This site asks a binder to deal with several kinds of chemistry at once. Strands with small or hydrophobic side chains and exposed backbone lie beside a glycine-rich loop that offers little to grip, while acidic groups, amides and an arginine need polar partners or water. The target is a DUF1236 domain-containing protein from Nitrobacteraceae, possibly one domain of it, and the binder is a nanobody of 121 residues. All structures and binding effects here are predictions and may be mistaken.

Target sequence: MGADAKGDKSGSTVGSAPAGGVNLTTEQRTEIRQTVLTANAPRATNVNFAVSVGTVVPRSVHVVEVPQTIVRIHPQWRGYRYFVVNDEIVIVEPRTLKIVAVLDV

Starting nanobody: QVQLVESGGGLVQAGGSLRLSCAASGFTDNNYAVHWYRQAPGKEREWVAAINLRTGTTHYADSVKGRFTISRDNAKNTVYLQMNSLKPEDTAVYYCNVVPLYYDSGGGEYWGQGTQVTVSS

Folding the sequences together gives this model.
């Protein structure tokens, strides 16, 4: 652990953390790019918070339900929401608005 | 397994520049983002900038946009924060933070110990 959380002088970790989560194939990335990064995507032009896993997104950010393309590829995200910033697709859990993934396609 | 070492902090006059480094070891892939945060005494930690290690895509807080540049050297597994046109309000401890891009379960994040930046007028 981060030791104090263990953020002590050595830059220690908070326990044994696994690496990334979702690995997308090239075909999956292409499909998401073509069907999700459309003109109708809920884009934020700028955000003033960390776009990273674990961040709770402010309620002022417009998020919409993930499209079927994403659900087919990753069924765990059925009912999740998303927005786009700088061509990154940000997946959020609908009840907490916590970011669970940042997808670059 | 991942270790982060920040460096490059110090004392600088207003209008000056500093470059912070976050040297990382233990990465096995680029499925991470690196963030810089800062915390001034008596204030909450504030997000500053981020870089996606897979794509190089960057993000900046409004307070630093146009003055700070985040970048990385893939060969050295090091992320930099170039800070130009420094102001006294930039005085803070700066922290490097590494988080997964994709978080399924049990994932973690890593923090460095921080490096002090002091901007005098």
């Amino acid at each position: 652990m981060g030791a104090d959380a263990k953020g002590d002088k050595s830059g220690s970790t908070v326990g044994s953390a696994p690496a990334g989560g979702v690995n997308l194939t090239t075909e999956q990335r292409t499909e998401i790019r073509q069907t999700v990064l459309t003109a109708n995507a809920p884009r934020a032009t700028n955000v003033n918070f960390a776009v990273s896993v674990g961040t709770v997104v402010p309620r002022s950010v417009h998020v919409v339900e993930v499209p079927q393309t994403i659900v087919r590829i990753h069924p765990q995200w059925r009912g999740y929401r998303y927005f786009v910033v700088n061509d990154e697709i940000v997946i959020v859990e609908p009840r907490t608005l916590k970011i669970v993934a940042v997808l670059d396609v | 397994q991942v270790q982060l070492v920040e460096s490059g902090g110090g004392l600088v006059q207003a209008g000056g520049s500093l470059r912070l480094s976050c040297a990382a070891s233990g990465f096995t892939d680029n499925n991470y983002a690196v963030h810089w945060y800062r915390q001034a005494p008596g204030k909450e930690r504030e997000w500053v900038a981020a870089i996606n290690l897979r794509t190089g895509t960057t993000h900046y807080a409004d307070s630093v946009k146009g003055r700070f540049t985040i970048s990385r050297d893939n060969a050295k597994n090091t992320v930099y924060l170039q800070m130009n046109s420094l102001k006294p309000e930039d005085t803070a401890v700066y922290y490097c933070n590494v988080v997964p891009l994709y978080y399924d379960s049990g994932g973690g994040e890593y923090w460095g110990q921080g490096t002090q930046v002091t901007v005098s007028s």

Numbering runs sequentially along each chain, not by an antibody scheme. In the starting model, the binder's CDR3 pairs backbone to backbone with target V100 and V102, its CDR2 faces target N86, E88 and D104, and its framework W47 lies against target N48, F49 and A50. Each variant is built on and compared with the reference, the best design so far, which is initially the starting nanobody.

Changing D to N at position 104 of the binder is expected to lower affinity for the target. This CDR3 aspartate, distinct from the target's own D104, has no steady contact in the reference, and the variant yields no reliable pose. Asparagine keeps the size and removes the charge, which may matter to the loop's shape or to longer-range attraction. Direct contacts do not explain the loss.

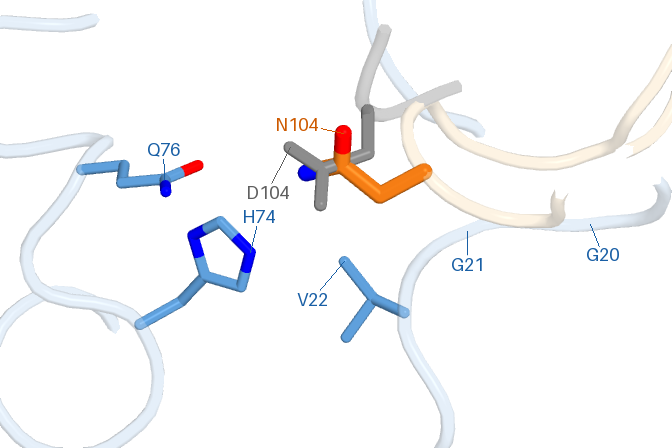
D to N at binder position 104 is overlaid on the reference pose near target G20, G21, V22, H74 and Q76, with the old side chain gray, the new one orange and target residues blue. Dashes in these pictures mark polar contacts in a single prediction; a bond that most other predictions lack is treated as absent in the text.

With T to K at position 58 and D to Y at position 104, the predicted interaction loses strength against the reference. Binder T58 hydrogen bonds to target N86 through its backbone, which lysine could in principle also do, but the variant cannot be placed with confidence. Losing the aspartate again may contribute, although the two changes cannot be separated.

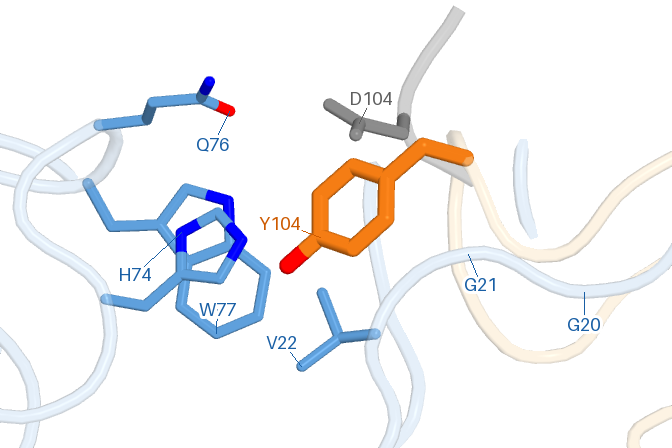
D to Y at binder position 104 is overlaid on the reference pose near target G20, G21, V22, H74, Q76 and W77.

N to W at position 31 sharply weakens predicted affinity. Binder N31, in CDR1, rests against target G20, and with tryptophan the binding mode becomes uncertain. A glycine presents little besides backbone, so a large, mostly nonpolar ring may find nothing to fit into where a small amide sits comfortably.

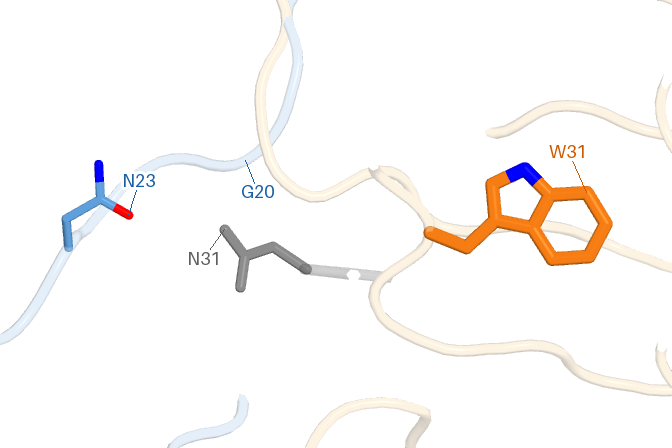
N to W at binder position 31 is overlaid on the reference pose beside target G20 and N23.

Built into the reference, H to I at position 35 greatly loosens modelled binding. Binder H35, at the end of CDR1, lies against target A50 and S52, and no dependable pose emerges with isoleucine. A flat ring capable of hydrogen bonding plausibly suits this alanine and serine surface better than a branched hydrocarbon does.

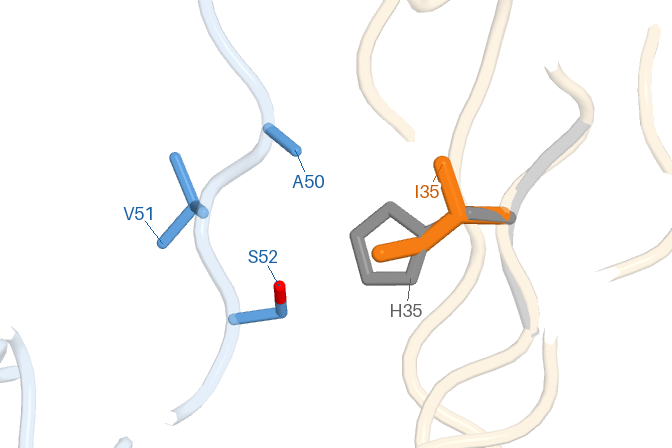
H to I at binder position 35 is overlaid on the reference pose beside target A50, V51 and S52.

For L to G at position 101, predicted binding moves steeply downward. Binder L101 forms a main-chain hydrogen bond with target V102, and the glycine variant has no well-defined placement. Glycine has the atoms for that bond, so the likelier explanation is that the leucine side chain helps hold CDR3 in a shape that can pair with the strand.

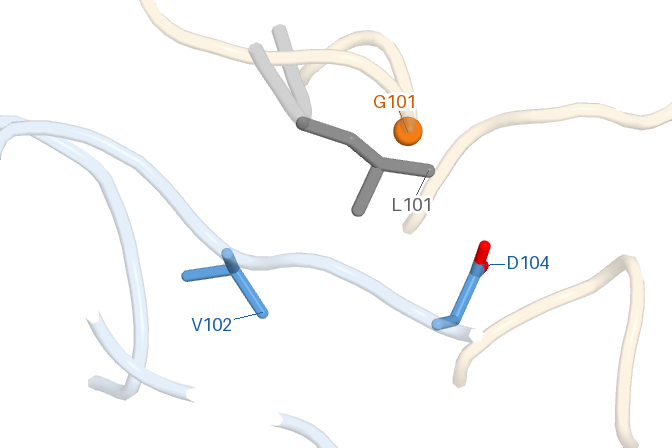
L to G at binder position 101 is shown with target V102 and D104.

Were the binder to take on P to A at position 100 and L to I at position 101, the predicted result would be a large loss of binding. In the reference, binder P100 touches target G20 and L101 pairs with target V102; the variant's pose is unresolved. Alanine removes proline's backbone restraint and isoleucine moves a branch closer to the main chain. Either could disturb this stretch of CDR3.

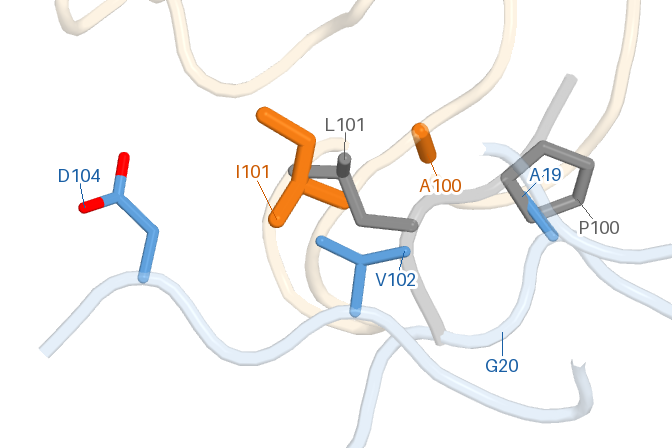
P to A at binder position 100 and L to I at position 101 are shown with target A19, G20, V102 and D104.

Changing T to S at position 57 is expected to reduce affinity. Binder T57, in CDR2, leans on target E88, and the serine variant lacks a trustworthy pose. Serine keeps the hydroxyl and drops a methyl group, which suggests that some side-chain bulk against the glutamate is useful.

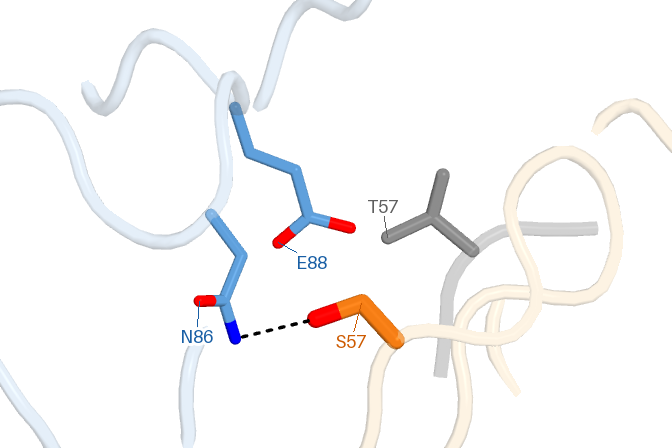
T to S at binder position 57 is shown with target N86 and E88.

With Y to E at position 102, the modelled interaction is far weaker than that of the reference. Binder Y102 covers target G21 and V22, whereas the glutamate variant cannot be positioned reliably. A carboxylate is costly to strip of water, and this patch of backbone and hydrocarbon probably offers it little in return.

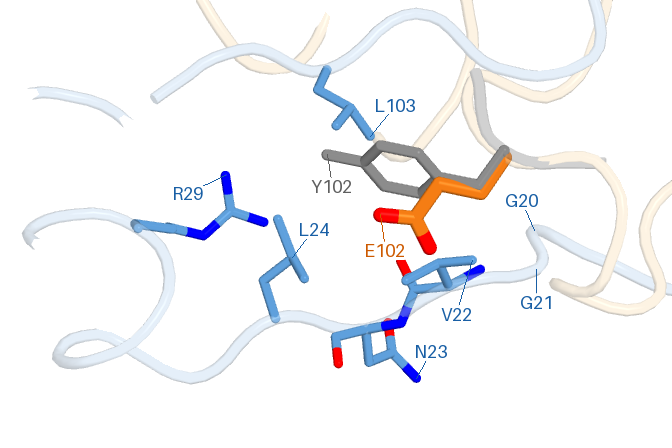
Y to E at binder position 102 is overlaid on the reference pose near target G20, G21, V22, L24, R29 and L103.

R to H at position 54 greatly weakens predicted affinity. Binder R54, in CDR2, lies along target D104, forming a salt bridge with it and a hydrogen bond to its backbone, despite the like charge of target R29 nearby. With histidine the pose is in doubt. Shorter and mostly neutral, it probably cannot reproduce arginine's reach or attraction to the acid.

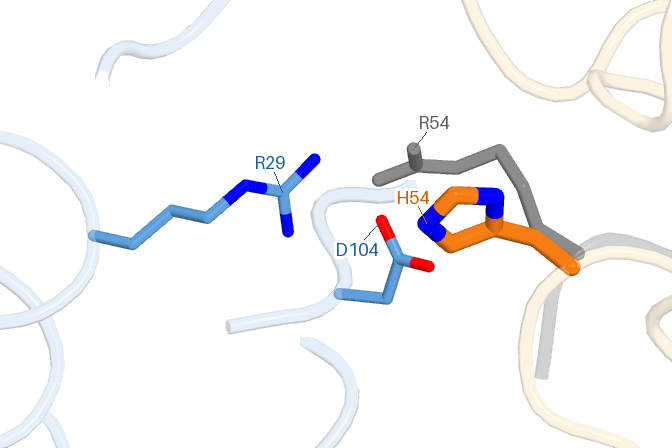
R to H at binder position 54 is shown with target R29 and D104.

Introduced into the reference, N to L at position 31 markedly loosens predicted binding. The contact of binder N31 with target G20 again gives way to an uncertain pose. Leucine is close to asparagine in size, so bulk alone is unlikely to explain both results here. The polar amide may matter, either beside the target's backbone or within CDR1.

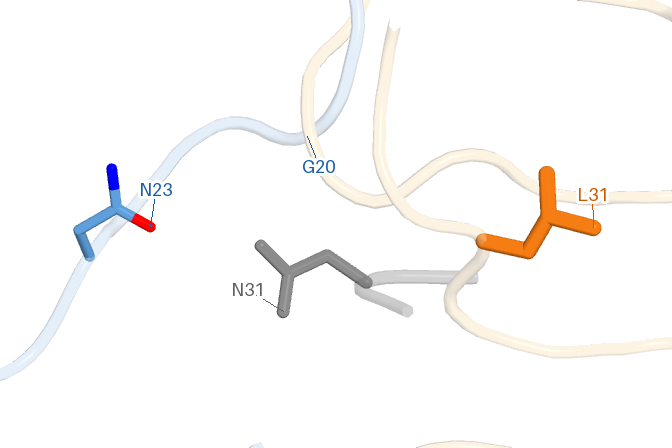
N to L at binder position 31 is overlaid on the reference pose beside target G20 and N23.

For R to D at position 54 together with P to W at position 100, computed binding falls a long way. No credible pose remains to replace the contacts of binder R54 with target D104 and of binder P100 with target G20. The aspartate would set acid against acid, and the tryptophan would put a large ring where a compact, rigid residue sits. The loss cannot be assigned to either alone.

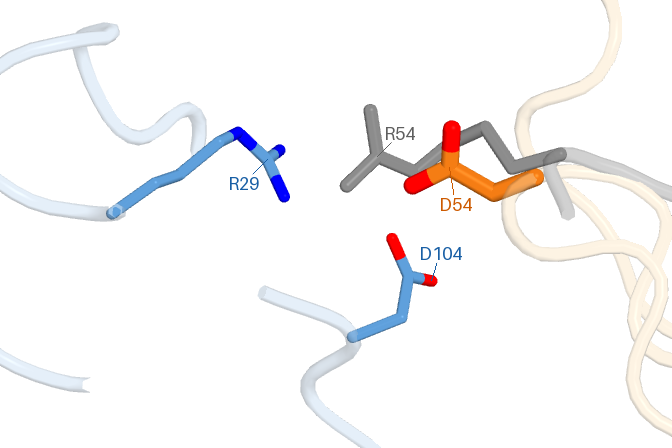
R to D at binder position 54 is overlaid on the reference pose with target R29 and D104.

Were the binder to take on Y to Q at position 102, the predicted result would be an improvement in binding. The pose shifts, and binder Q102 keeps tyrosine's contacts with target G21 and V22, reaches target A101 and adds a hydrogen bond to the backbone of V22. Glutamine has nearly the shape of glutamate, but is neutral and can donate hydrogen bonds, which probably explains their opposite outcomes. This variant becomes the reference.

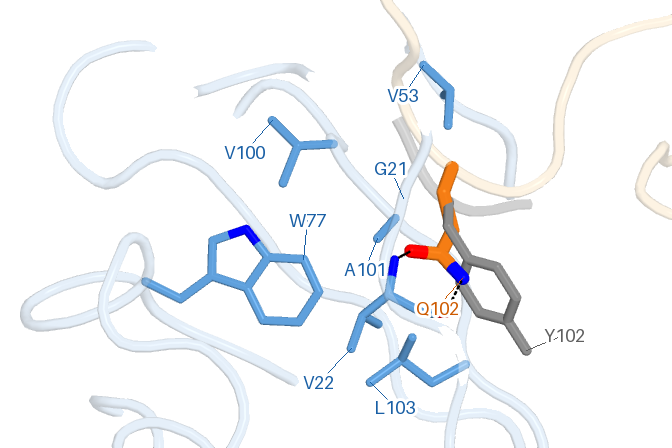
Y to Q at binder position 102 is shown with target G21, V22, V53, V100, A101 and L103.

Changing R to H at position 54, now alongside Q102, is expected to lower affinity severely. Binder R54 still forms its salt bridge with target D104 in this reference, and histidine again leaves the pose unsettled. The gain in CDR3 apparently does not free CDR2 from its need for the arginine.

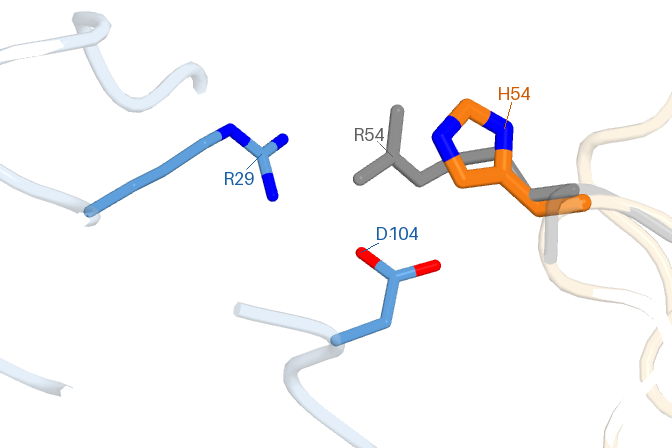
R to H at binder position 54, in the Q102 background, is shown with target R29 and D104.

With T to G at position 55 and T to R at position 57, the predicted interaction gains strength over the reference. Binder T55 rests on target D104, which G55 only grazes. Where binder T57 meets only target E88, R57 extends across N86, D87 and E88 and hydrogen bonds to the backbone of N86. The pose shifts: binder N52 settles against target E88 but loses its hydrogen bond to target D104, and binder H59 lets go of target N86. A long cation plausibly suits this acidic patch, and glycine may ease the CDR2 turn, but neither change is tested alone. Both pass into the new reference.

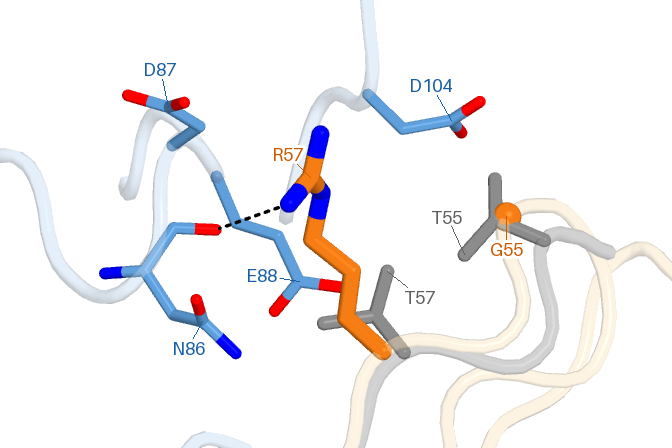
T to G at binder position 55 and T to R at position 57 are shown with target N86, D87, E88 and D104.

R to Y at position 54 strongly weakens predicted affinity. In this reference, binder R54 lies against target D104 without a salt bridge, yet tyrosine still leaves no reliable pose. That particular bond is therefore unlikely to be the whole explanation. Arginine's flexible length and positive charge near the acid may both count, and every replacement tried gives them up.

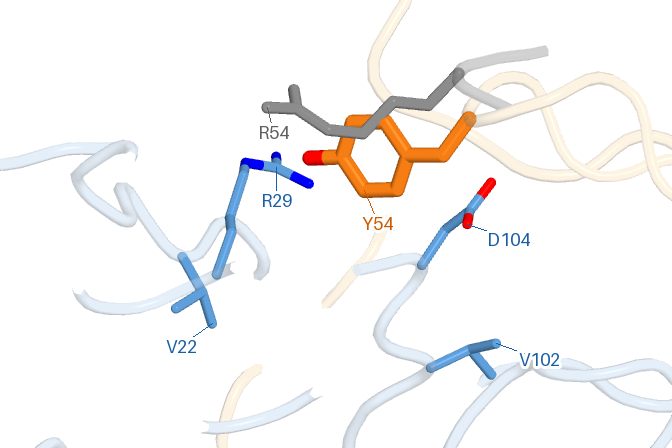
R to Y at binder position 54 is shown with target V22, R29, V102 and D104.

Built into the reference, V to A at position 99 tightens modelled binding. Binder V99 only brushes target S52 and V53, and A99 only brushes S52, so the gain seems to arise elsewhere. As the pose shifts, binder P100 forms a main-chain hydrogen bond with target V53, binder L101 presses against target V102, and binder D62 gains a hydrogen bond to target N48. Binder H35 no longer packs against target S52. The smaller side chain may let CDR3 settle against the strands, and this variant becomes the reference.

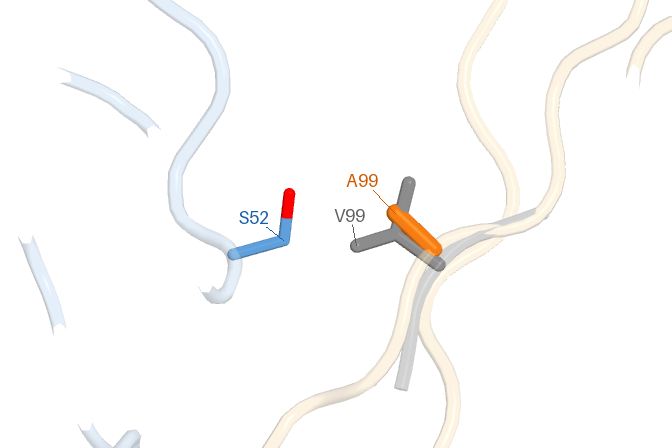
V to A at binder position 99 is shown beside target S52, with the earlier binder overlaid on the new pose.

For Y to F at position 32, the predicted direction of binding is sharply downward. Neither residue at this CDR1 position holds a steady contact with the target. The pose shifts and binder H35 again lies against target S52, which does not account for the loss. The tyrosine hydroxyl may support the binder's own loops.

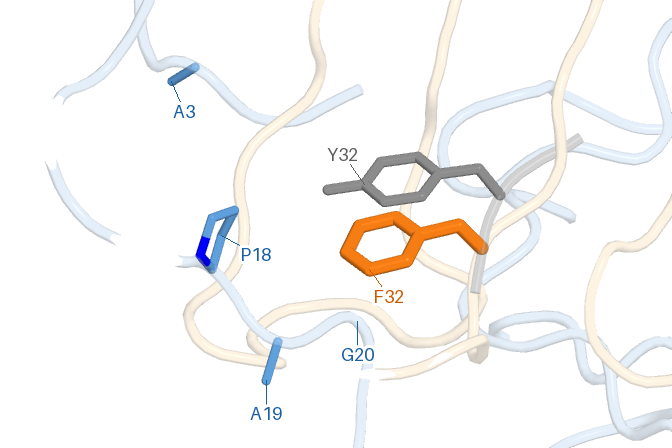
Y to F at binder position 32 is shown with target A3, P18, A19 and G20.

Were the binder to take on H to P at position 35 and Y to S at position 103, a large loss of binding would be expected. Binder H35 contacts target A50 and hydrogen bonds to S52, while P35 scarcely reaches A50. Binder Y103 spans target G20, V53 and V100; in the shifted pose, S103 touches target A19 and hydrogen bonds to the backbones of A19 and G20. These new bonds apparently cannot offset the lost contacts, and proline may also distort its strand. Each change's share is unknown.

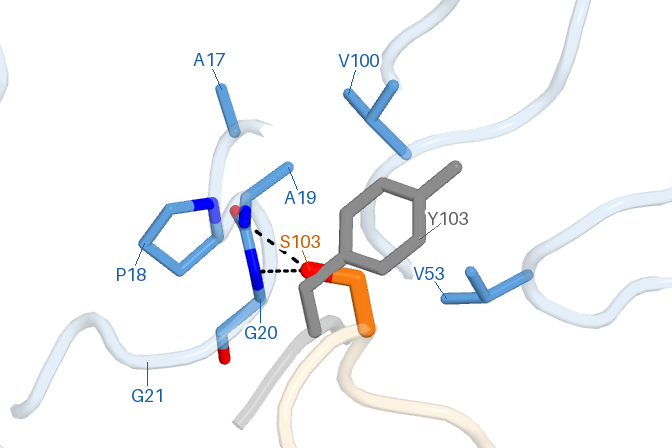
Y to S at binder position 103 is shown with target A19, G20, G21, V53 and V100.

The best design overall carries T to G at position 55, T to R at position 57, V to A at position 99 and Y to Q at position 102. It is predicted to bind far better than the starting nanobody, with a confidently modelled interface.

Final nanobody: QVQLVESGGGLVQAGGSLRLSCAASGFTDNNYAVHWYRQAPGKEREWVAAINLRGGRTHYADSVKGRFTISRDNAKNTVYLQMNSLKPEDTAVYYCNVAPLQYDSGGGEYWGQGTQVTVSS

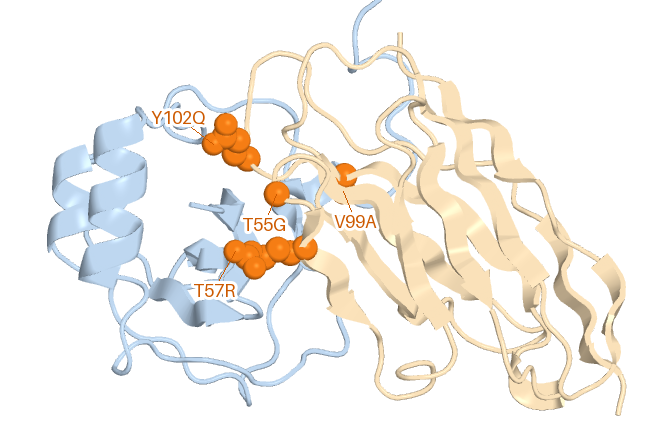
The whole final complex is shown with the target pale blue, the binder pale orange and the side chains that differ from the start as orange spheres.

The predictions favor a binder that engages the target's backbone through a well-shaped CDR3. That means a small residue at binder position 99, with P100 and L101 pairing with target V53 and V102. Position 102 suits a neutral amide that can bond to the backbone of target V22, and the aromatic Y103 covers target G20, V53 and V100.

In CDR2, the predictions favor arginine at position 54 beside target D104, and G55 paired with an R57 that spans target N86 to E88. Binder N52 and H59 supply hydrogen bonds to target E88. The polar ring of binder H35 suits target A50 and S52. Framework W47 covers target N48 to A50 and framework D62 bonds to target N46 and N48, though neither is varied here.

The changes to avoid, on these predictions, are a negative charge at binder position 102, glycine at 101, hydrophobic replacements at 31 or 35, a trimmed side chain at 57, and loss of the arginine at 54. Binder Y32 and D104 are also best kept, since even conservative changes there lower predicted binding although neither shows a steady contact with the target.